Side-chain changes in an antibody Fv modelled against a plasmid stabilization protein

The target is a plasmid stabilization system protein from Actinomycetota, or possibly one domain of it. Its site is largely helical, with contributions from a strand and a loop.

Target sequence: MSRVELARRARKEIIDLDWPLSDAVVEALGLLKREPEAGRLLRGRLRGLWSLRVGTYRIIYQLDNDERVVRVLAVRHRSIASTTDPR

Starting Fv: VH: QVQLQQSGPRLVRPSQTLSLTCAISGDSITNMRAQWSWIRQSPSRGLEWLGRTFYLDEWDNYYAVSVKSRITVNPDTSRNQFTLQLNSVTPEDTALYYCARELHFGSRPPAANYWGQGTLVTVSS VL: QSALTQPASVSGSPGQSITISCTGTSSDNLRYQPVSWYQQHPDKAPKVLLYDDSKRISGVSSRFSGSKSGNTASLTISGLQAEDQADYHCSSFSKSTGTVFGGGTKLTVL

A model of the two together, with the target as the first chain:
């Protein structure tokens, strides 16, 4: 099982979500504990990051295989998911 | 089956701290989809939400404005329980106290679908 | 004093329909906030029936329905039965105070 850690920005974004998206995102965090590679590995300027789809939103995360840690960096609408590097 | 079991003293003197405990079975207090609340009920004030705690990767608390200066909700992960502490009580804090589990995670899901049995706390000299 | 206004009591005969209203304030207008409804029998904890204005909790009879128009939410109980005799509370969210409840409505089945 991997551990999920939230960056300060991502945590605030998740807490501020309205239902039912809030439930869906939290369920996806649970999925990432079991299946850290459930998302897609990104290319281009966000290379090295992962993206997991939740409806019209994306969970952007790093995967630290050595420590078995999923670090969630942002939860963004798909239209702006790649516009800013959240590292 | 999720069950919430309450414990704590039923009589508290004015100016002291009211402390209650809610033990959880059938769910984990670190369930990221859950939020854990305290609610009280009195004949004069009806139902009043006091605050909630929840866990994502660390704990957060949200408290009702009316009690924010006096309230603390403390999770205890090792015992799978959470406590209410309400400082500097007066007779106006006399009420039936409930713990509860919220139905949804998020900024606006005011629906508690699992409740403890209730603890009548009297604040009197 | 409750932030949400409910009638103190309502009554009906078995088989009839009744409606319980819940009205917000100008500052905490229910048009913009979700409403939940709870049933409470004597000496029991409240039990949530509806959330998000009209969504039924699993296992709750379809005789219970919710609606909202402007600043007023309504709980309607059709096919009234003796076991429906209870107190009913509405609940919503206030930006200034957090979760809020109505004063409650005692339903008497005649």
């Amino acid at each position: 099982m991997s551990r999920v850690e939230l960056a300060r920005r991502a945590r605030k974004e998740i807490i501020d979500l309205d239902w039912p998206l809030s439930d869906a995102v939290v369920e996806a965090l649970g999925l990432l504990k079991r299946e850290p590679e459930a998302g897609r590995l990104l290319r281009g300027r966000l290379r090295g990051l992962w993206s997991l789809r939740v409806g019209t939103y994306r969970i952007i995360y790093q995967l630290d295989n050595d420590e078995r840690v999923v670090r969630v960096l942002a939860v963004r609408h798909r239209s702006i998911a790649s516009t800013t590097d959240p590292r | 089956q999720v069950q919430l079991q309450q414990s704590g003293p039923r009589l508290v003197r004015p100016s002291q701290t009211l402390s209650l405990t809610c033990a959880i079975s059938g769910d984990s207090i670190t369930n990221m989809r859950a939020q854990w609340s305290w609610i009280r009920q009195s004949p004069s004030r009806g139902l009043e939400w006091l605050g909630r705690t929840f866990y994502l990767d660390e704990w957060d608390n949200y408290y009702a404005v009316s009690v924010k200066s006096r309230i603390t909700v403390n999770p205890d992960t090792s015992r799978n329980q959470f406590t209410l502490q309400l400082n500097s009580v007066t007779p106006e804090d006399t009420a039936l106290y409930y713990c509860a589990r919220e139905l949804h995670f998020g900024s606006r899901p005011p629906a508690a679908n699992y409740w403890g049995q209730g603890t009548l706390v009297t604040v009197s000299s | 004093q409750s932030a949400l206004t409910q009638p103190a009591s309502v009554s009906g005969s078995p088989g009839q329909s009744i409606t319980i209203s819940c009205t917000g304030t100008s500052s905490d207008n229910l048009r913009y906030q979700p409403v939940s409804w709870y049933q409470q029998h004597p000496d029991k904890a409240p039990k949530v029936l509806l959330y998000d204005d009209s969504k039924r909790i699993s296992g709750v009879s379809s005789r219970f329905s919710g609606s909202k128009s402007g600043n007023t939410a309504s709980l309607t109980i059709s096919g009234l039965q003796a076991e429906d005799q209870a107190d009913y509370h509405c609940s919503s969210f206030s930006k200034s105070t957090g979760t809020v409840f109505g004063g409650g409505t005692k339903l008497t089945v005649l």

All structures and binding outcomes here come from computed models of the complex, not from measurement. Binder residues are marked HC (heavy chain) or LC (light chain), unmarked residues belong to the target, and numbering is sequential along each chain.

In the starting model, CDR-H1 lies against the helix bearing D23 and V26, and CDR-H2 meets L6, R11 and I15. CDR-H3 reaches I14, I15, V26 and the loop from L17 to W19, while the light chain touches W19. This design is the first running best.

1. If the binder is given HC R33->Q and HC F54->Y, it is predicted to bind about as well as the running best. Glutamine replaces the salt bridge to D23 with a hydrogen bond to its backbone and still rests on V26. Tyrosine only grazes R11 and I15, whereas phenylalanine packs against I15, and HC M32 loses K33. The lost contacts appear dispensable, but neither change is kept.

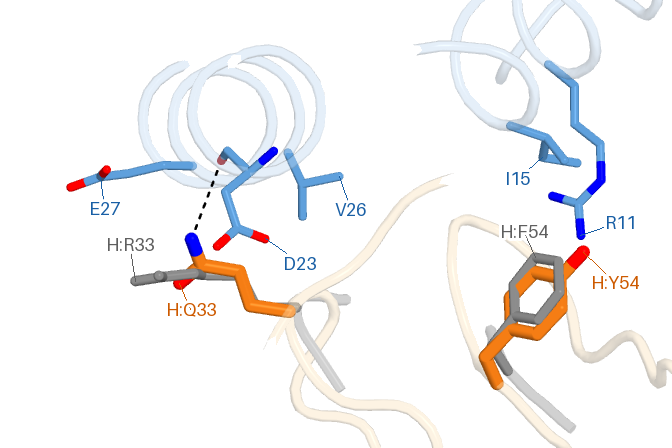
HC R33->Q and HC F54->Y near R11, I15, D23 and V26, with old side chains gray, new ones orange and target residues blue. In every panel, a dashed line is a polar contact in that particular model; the discussion ignores those that don't recur across predictions.

2. This mutant carries HC L56->R and LC D52->N, and is predicted to fall far short of the running best in binding. The original residues lie against L6 and W19, respectively, but the mutant cannot be placed reliably. A charge beside nonpolar L6 is a plausible liability, although the light-chain change may contribute.

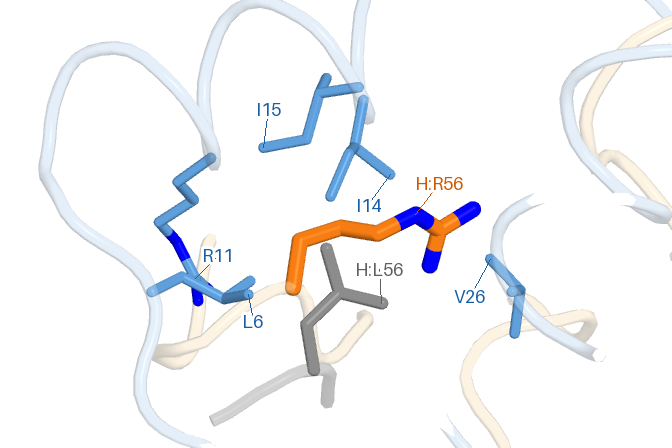
HC L56->R, laid onto the earlier design's pose, near L6, R11 and I14.

3. Modelling of HC L56->Y with HC E58->Q indicates severely impaired binding. In the running best, HC L56 contacts L6, while HC E58 holds R11 through packing, a backbone hydrogen bond and a salt bridge. Tyrosine adds bulk and glutamine removes the charge. Either could matter, but no dependable structure emerges to distinguish them.

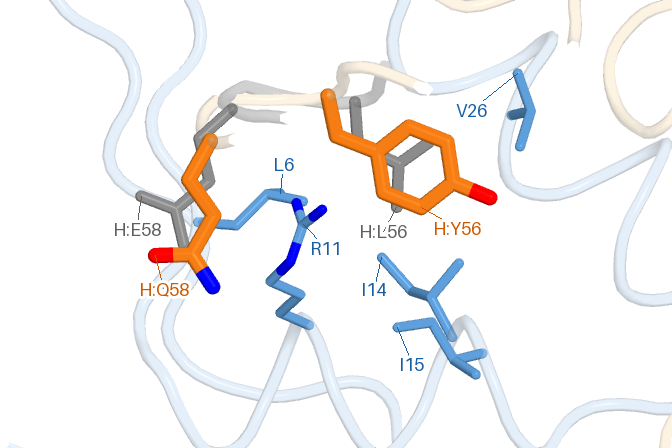
HC L56->Y and HC E58->Q near L6, R11, I14 and I15.

4. HC H104->W and LC Y51->M, when placed in the running best, leave predicted binding roughly where it is. Both new side chains pack against W19, but the histidine's hydrogen bonds to W19 and D23 disappear. So do the HC D57 salt bridge to R11, the HC F105 backbone bond to S22 and the HC M32 contact with K33. The larger ring and a new HC L56 backbone bond to R11 may compensate. Neither change is retained.

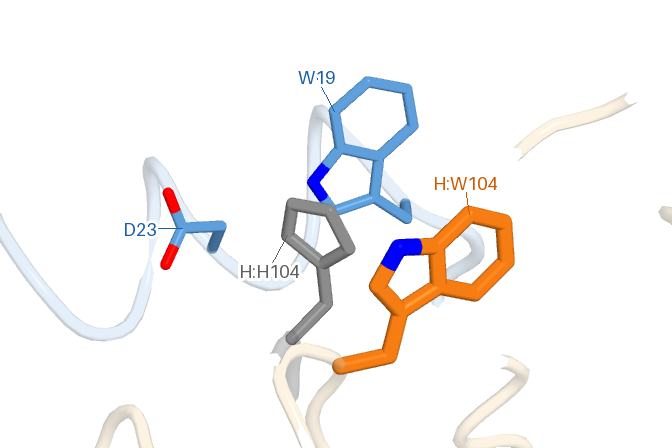
HC H104->W beside W19 and D23.

5. If HC M32->S and HC D57->Y go ahead, the running best is expected to remain much the better binder. Serine gives up methionine's packing against L29 and K33 and scarcely reaches V26. Tyrosine covers V4, L6 and L29 but forfeits aspartate's bonds to R11 and the L6 backbone. Despite some gains elsewhere, CDR-H3 loses hydrogen bonds to W19 and D23, suggesting a disturbance that spreads across the site.

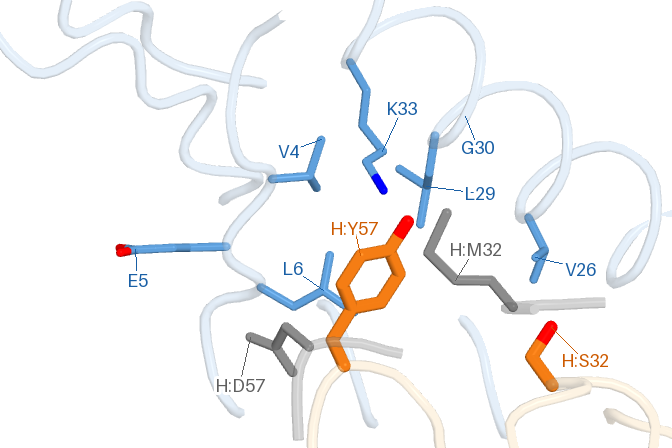
HC D57->Y and HC M32->S near V4, L6, V26, L29 and K33.

6. As a result of HC M32->E and HC D57->L, predicted affinity increases, and this mutant becomes the running best. Glutamate sits against V26 rather than L29 and K33. Leucine exchanges aspartate's polar bonds for packing against V4 and L6, HC L56 gains packing and a backbone hydrogen bond with R11, and LC D52 and LC K55 leave W19. An aliphatic side chain plausibly suits this nonpolar strand surface, though neither change is tested alone.

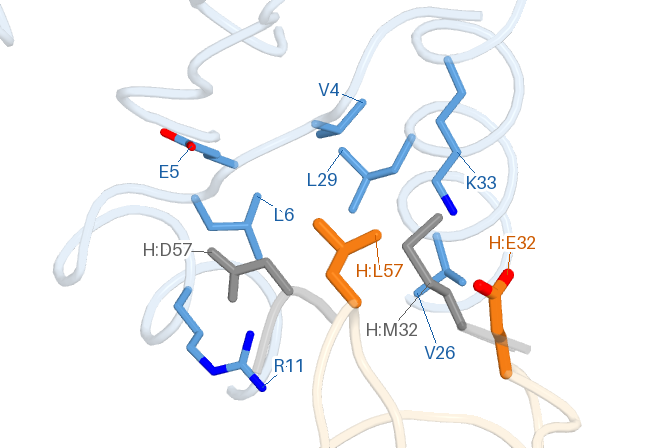
HC D57->L and HC M32->E near V4, L6, R11 and V26.

7. Given HC E32->S and HC F105->L, the binder is expected to bind far worse. Serine preserves the V26 contact. Leucine keeps the backbone hydrogen bond to S22 but loses the one to D23, along with the ring's packing against I14, I15, S22 and V26. Poor filling of this largely hydrophobic patch is the likelier cause.

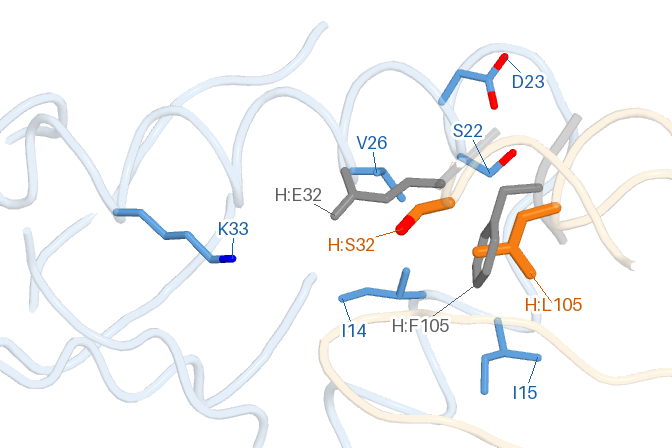
HC F105->L and HC E32->S near I14, I15, S22 and V26.

8. Here the binder carries HC L56->E and HC G106->F, and its modelled binding is far below that of the running best. No trustworthy pose is found. Glutamate would put a charge where leucine meets L6, R11 and I14, while phenylalanine might crowd the spot where glycine skims I15 and L17.

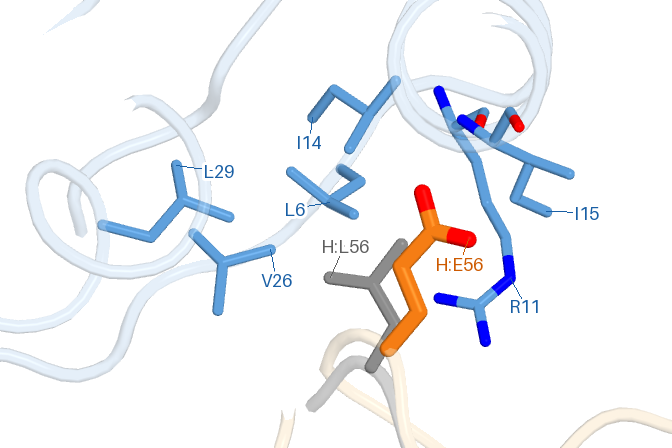
HC L56->E, laid onto the earlier design's pose, near L6, R11 and I14.

9. For HC R33->Q with HC G106->S, the model indicates greatly impaired binding. The arginine's salt bridge, now with E27, gives way to hydrogen bonds with E27 and the D23 backbone. Serine packs against W19 and bonds to its backbone, while HC P110 loses W19 and HC L56 its packing with R11. These contacts do not readily explain so large a decline. Because the glutamine is tolerated in mutant 1, albeit in another background, suspicion falls on losing the flexible glycine.

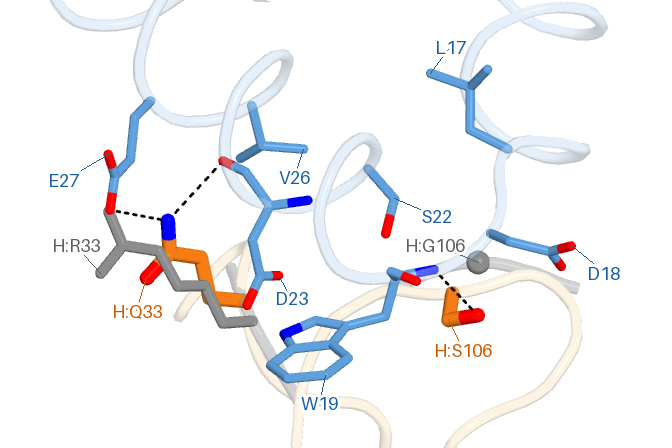
HC R33->Q and HC G106->S near W19, D23 and E27.

10. HC E32->S and HC D60->N, introduced into the running best, shift predicted binding sharply for the worse. The original residues contact V26 and form a salt bridge with R11, respectively, and the mutant's placement is uncertain. Neutral asparagine cannot preserve that bridge, but serine at HC 32 also appears in mutants 5 and 7 and may share responsibility.

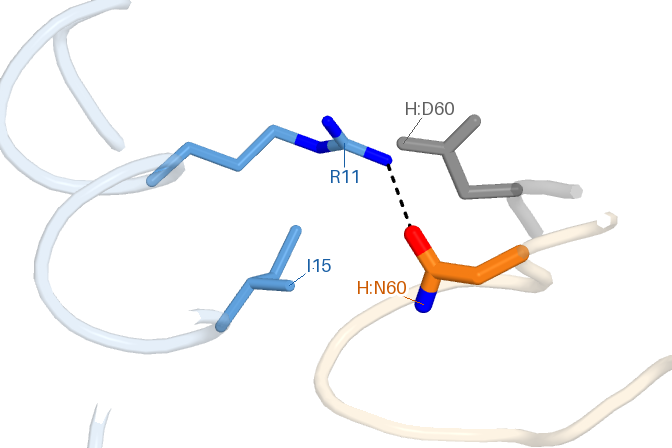
HC D60->N beside R11 and I15.

11. If HC H104->Y and LC D53->N are made, the running best is predicted to stay far ahead as a binder. The mutant has no reliable pose. LC D53 makes no steady target contact, whereas HC H104 packs against and hydrogen-bonds to W19 and D23, so a poor fit of the longer tyrosine is the more natural inference.

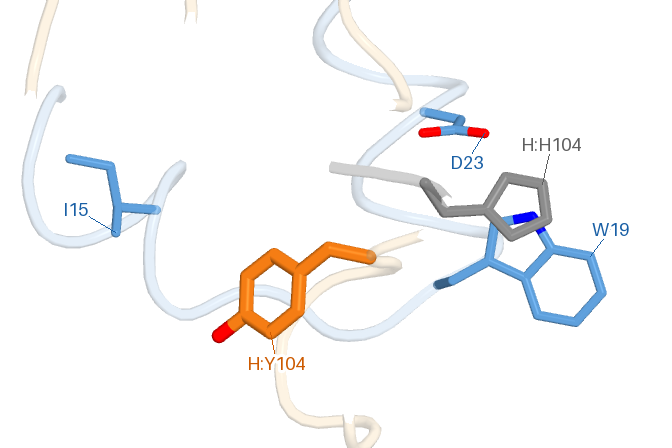
HC H104->Y, laid onto the earlier design's pose, near I15, W19 and D23.

12. With HC L57->G and HC H104->Y, computed affinity decreases steeply, again without a credible pose. Glycine removes the side chain covering V4 and L6, and tyrosine again replaces the histidine bonded to W19 and D23. If tyrosine is responsible, size alone is an unlikely reason, since mutant 4 accommodates tryptophan.

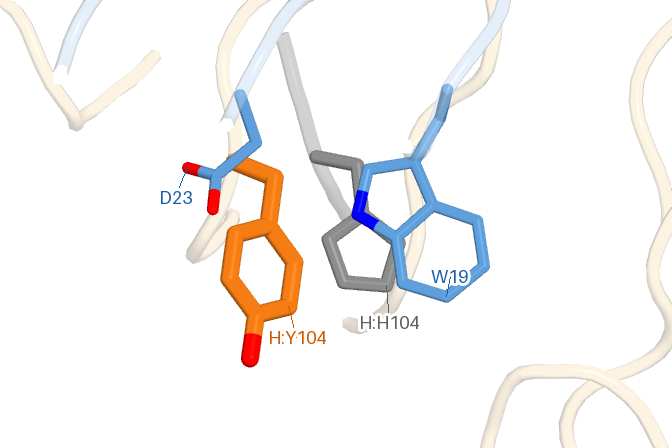
HC H104->Y beside W19 and D23.

13. If the binder receives HC E32->M and HC R33->H, it is predicted to bind better, and both changes enter the running best. The restored methionine contacts V26, as glutamate does. Histidine trades the E27 salt bridge for hydrogen bonds to D23 and E27 and packs against both and V26, although HC L56 loses its packing with R11. A compact polar ring may suit this acidic helix face, but its contribution is not separated from methionine's.

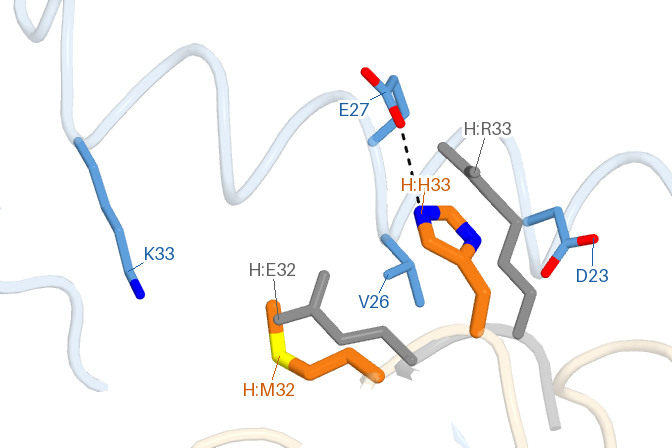
HC R33->H and HC E32->M near D23, V26 and E27.

14. This mutant bears HC G106->M and HC R108->Y, and is predicted to underperform the running best by a wide margin. Methionine packs against I15, which glycine only brushes, but tyrosine abandons the D18 salt bridge for a glancing contact with W19. Hydrogen bonds from HC H104 to D23 and between the HC S107 and I15 backbones also vanish, suggesting that CDR-H3 sits less well.

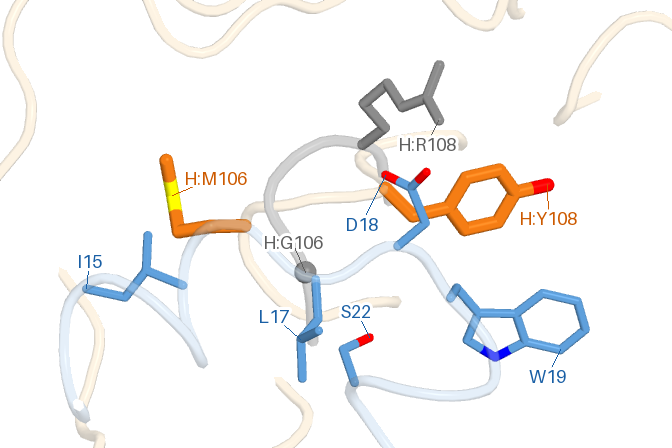
HC G106->M and HC R108->Y near I15, D18 and W19.

15. The prediction for HC L56->D with HC R108->K is heavily impaired binding, with no dependable structure. Lysine could in principle preserve arginine's salt bridge to D18, whereas aspartate is a poor substitute for leucine against L6 and I14. The aspartate is therefore the stronger suspect.

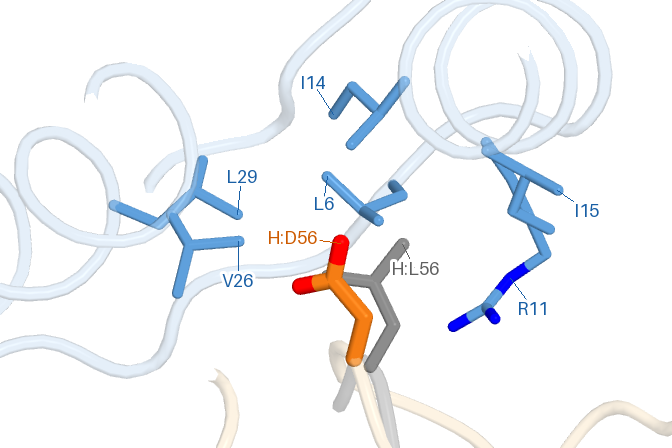
HC L56->D, laid onto the earlier design's pose, near L6, R11 and I14.

The best design overall is mutant 13, which has a confidently modelled interface and is predicted to bind far better than the start. Because HC 32 returns to methionine, its net changes are HC R33->H and HC D57->L.

Final Fv: VH: QVQLQQSGPRLVRPSQTLSLTCAISGDSITNMHAQWSWIRQSPSRGLEWLGRTFYLLEWDNYYAVSVKSRITVNPDTSRNQFTLQLNSVTPEDTALYYCARELHFGSRPPAANYWGQGTLVTVSS VL: QSALTQPASVSGSPGQSITISCTGTSSDNLRYQPVSWYQQHPDKAPKVLLYDDSKRISGVSSRFSGSKSGNTASLTISGLQAEDQADYHCSSFSKSTGTVFGGGTKLTVL

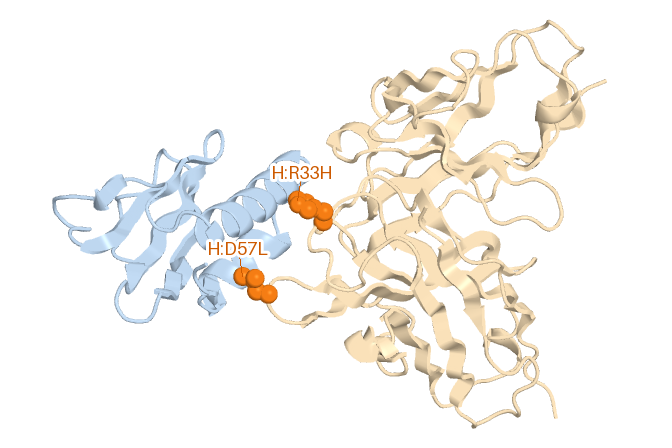
The final complex, with the target pale blue, the binder pale orange and the side chains that differ from the start as orange spheres.

The predictions favor a hydrophobic center with matched polar edges. At the center, leucines at HC 56 and 57 cover V4, L6 and I14, HC F54 meets I15, and the ring of HC F105 spans I14, I15, S22 and V26. Around it, histidines at HC 33 and 104 hydrogen-bond to D23 and to E27 and W19, respectively, acidic HC D60 pairs with R11, and basic HC R108 pairs with D18. HC P110 and LC K55 add packing against W19. Since the changes come in pairs, the cautions remain inferences: the models disfavor charge or a bulky ring at HC 56, a smaller side chain at HC 105, replacement of HC G106, tyrosine at HC 104, serine at HC 32, and loss of the charge at HC 60 or 108.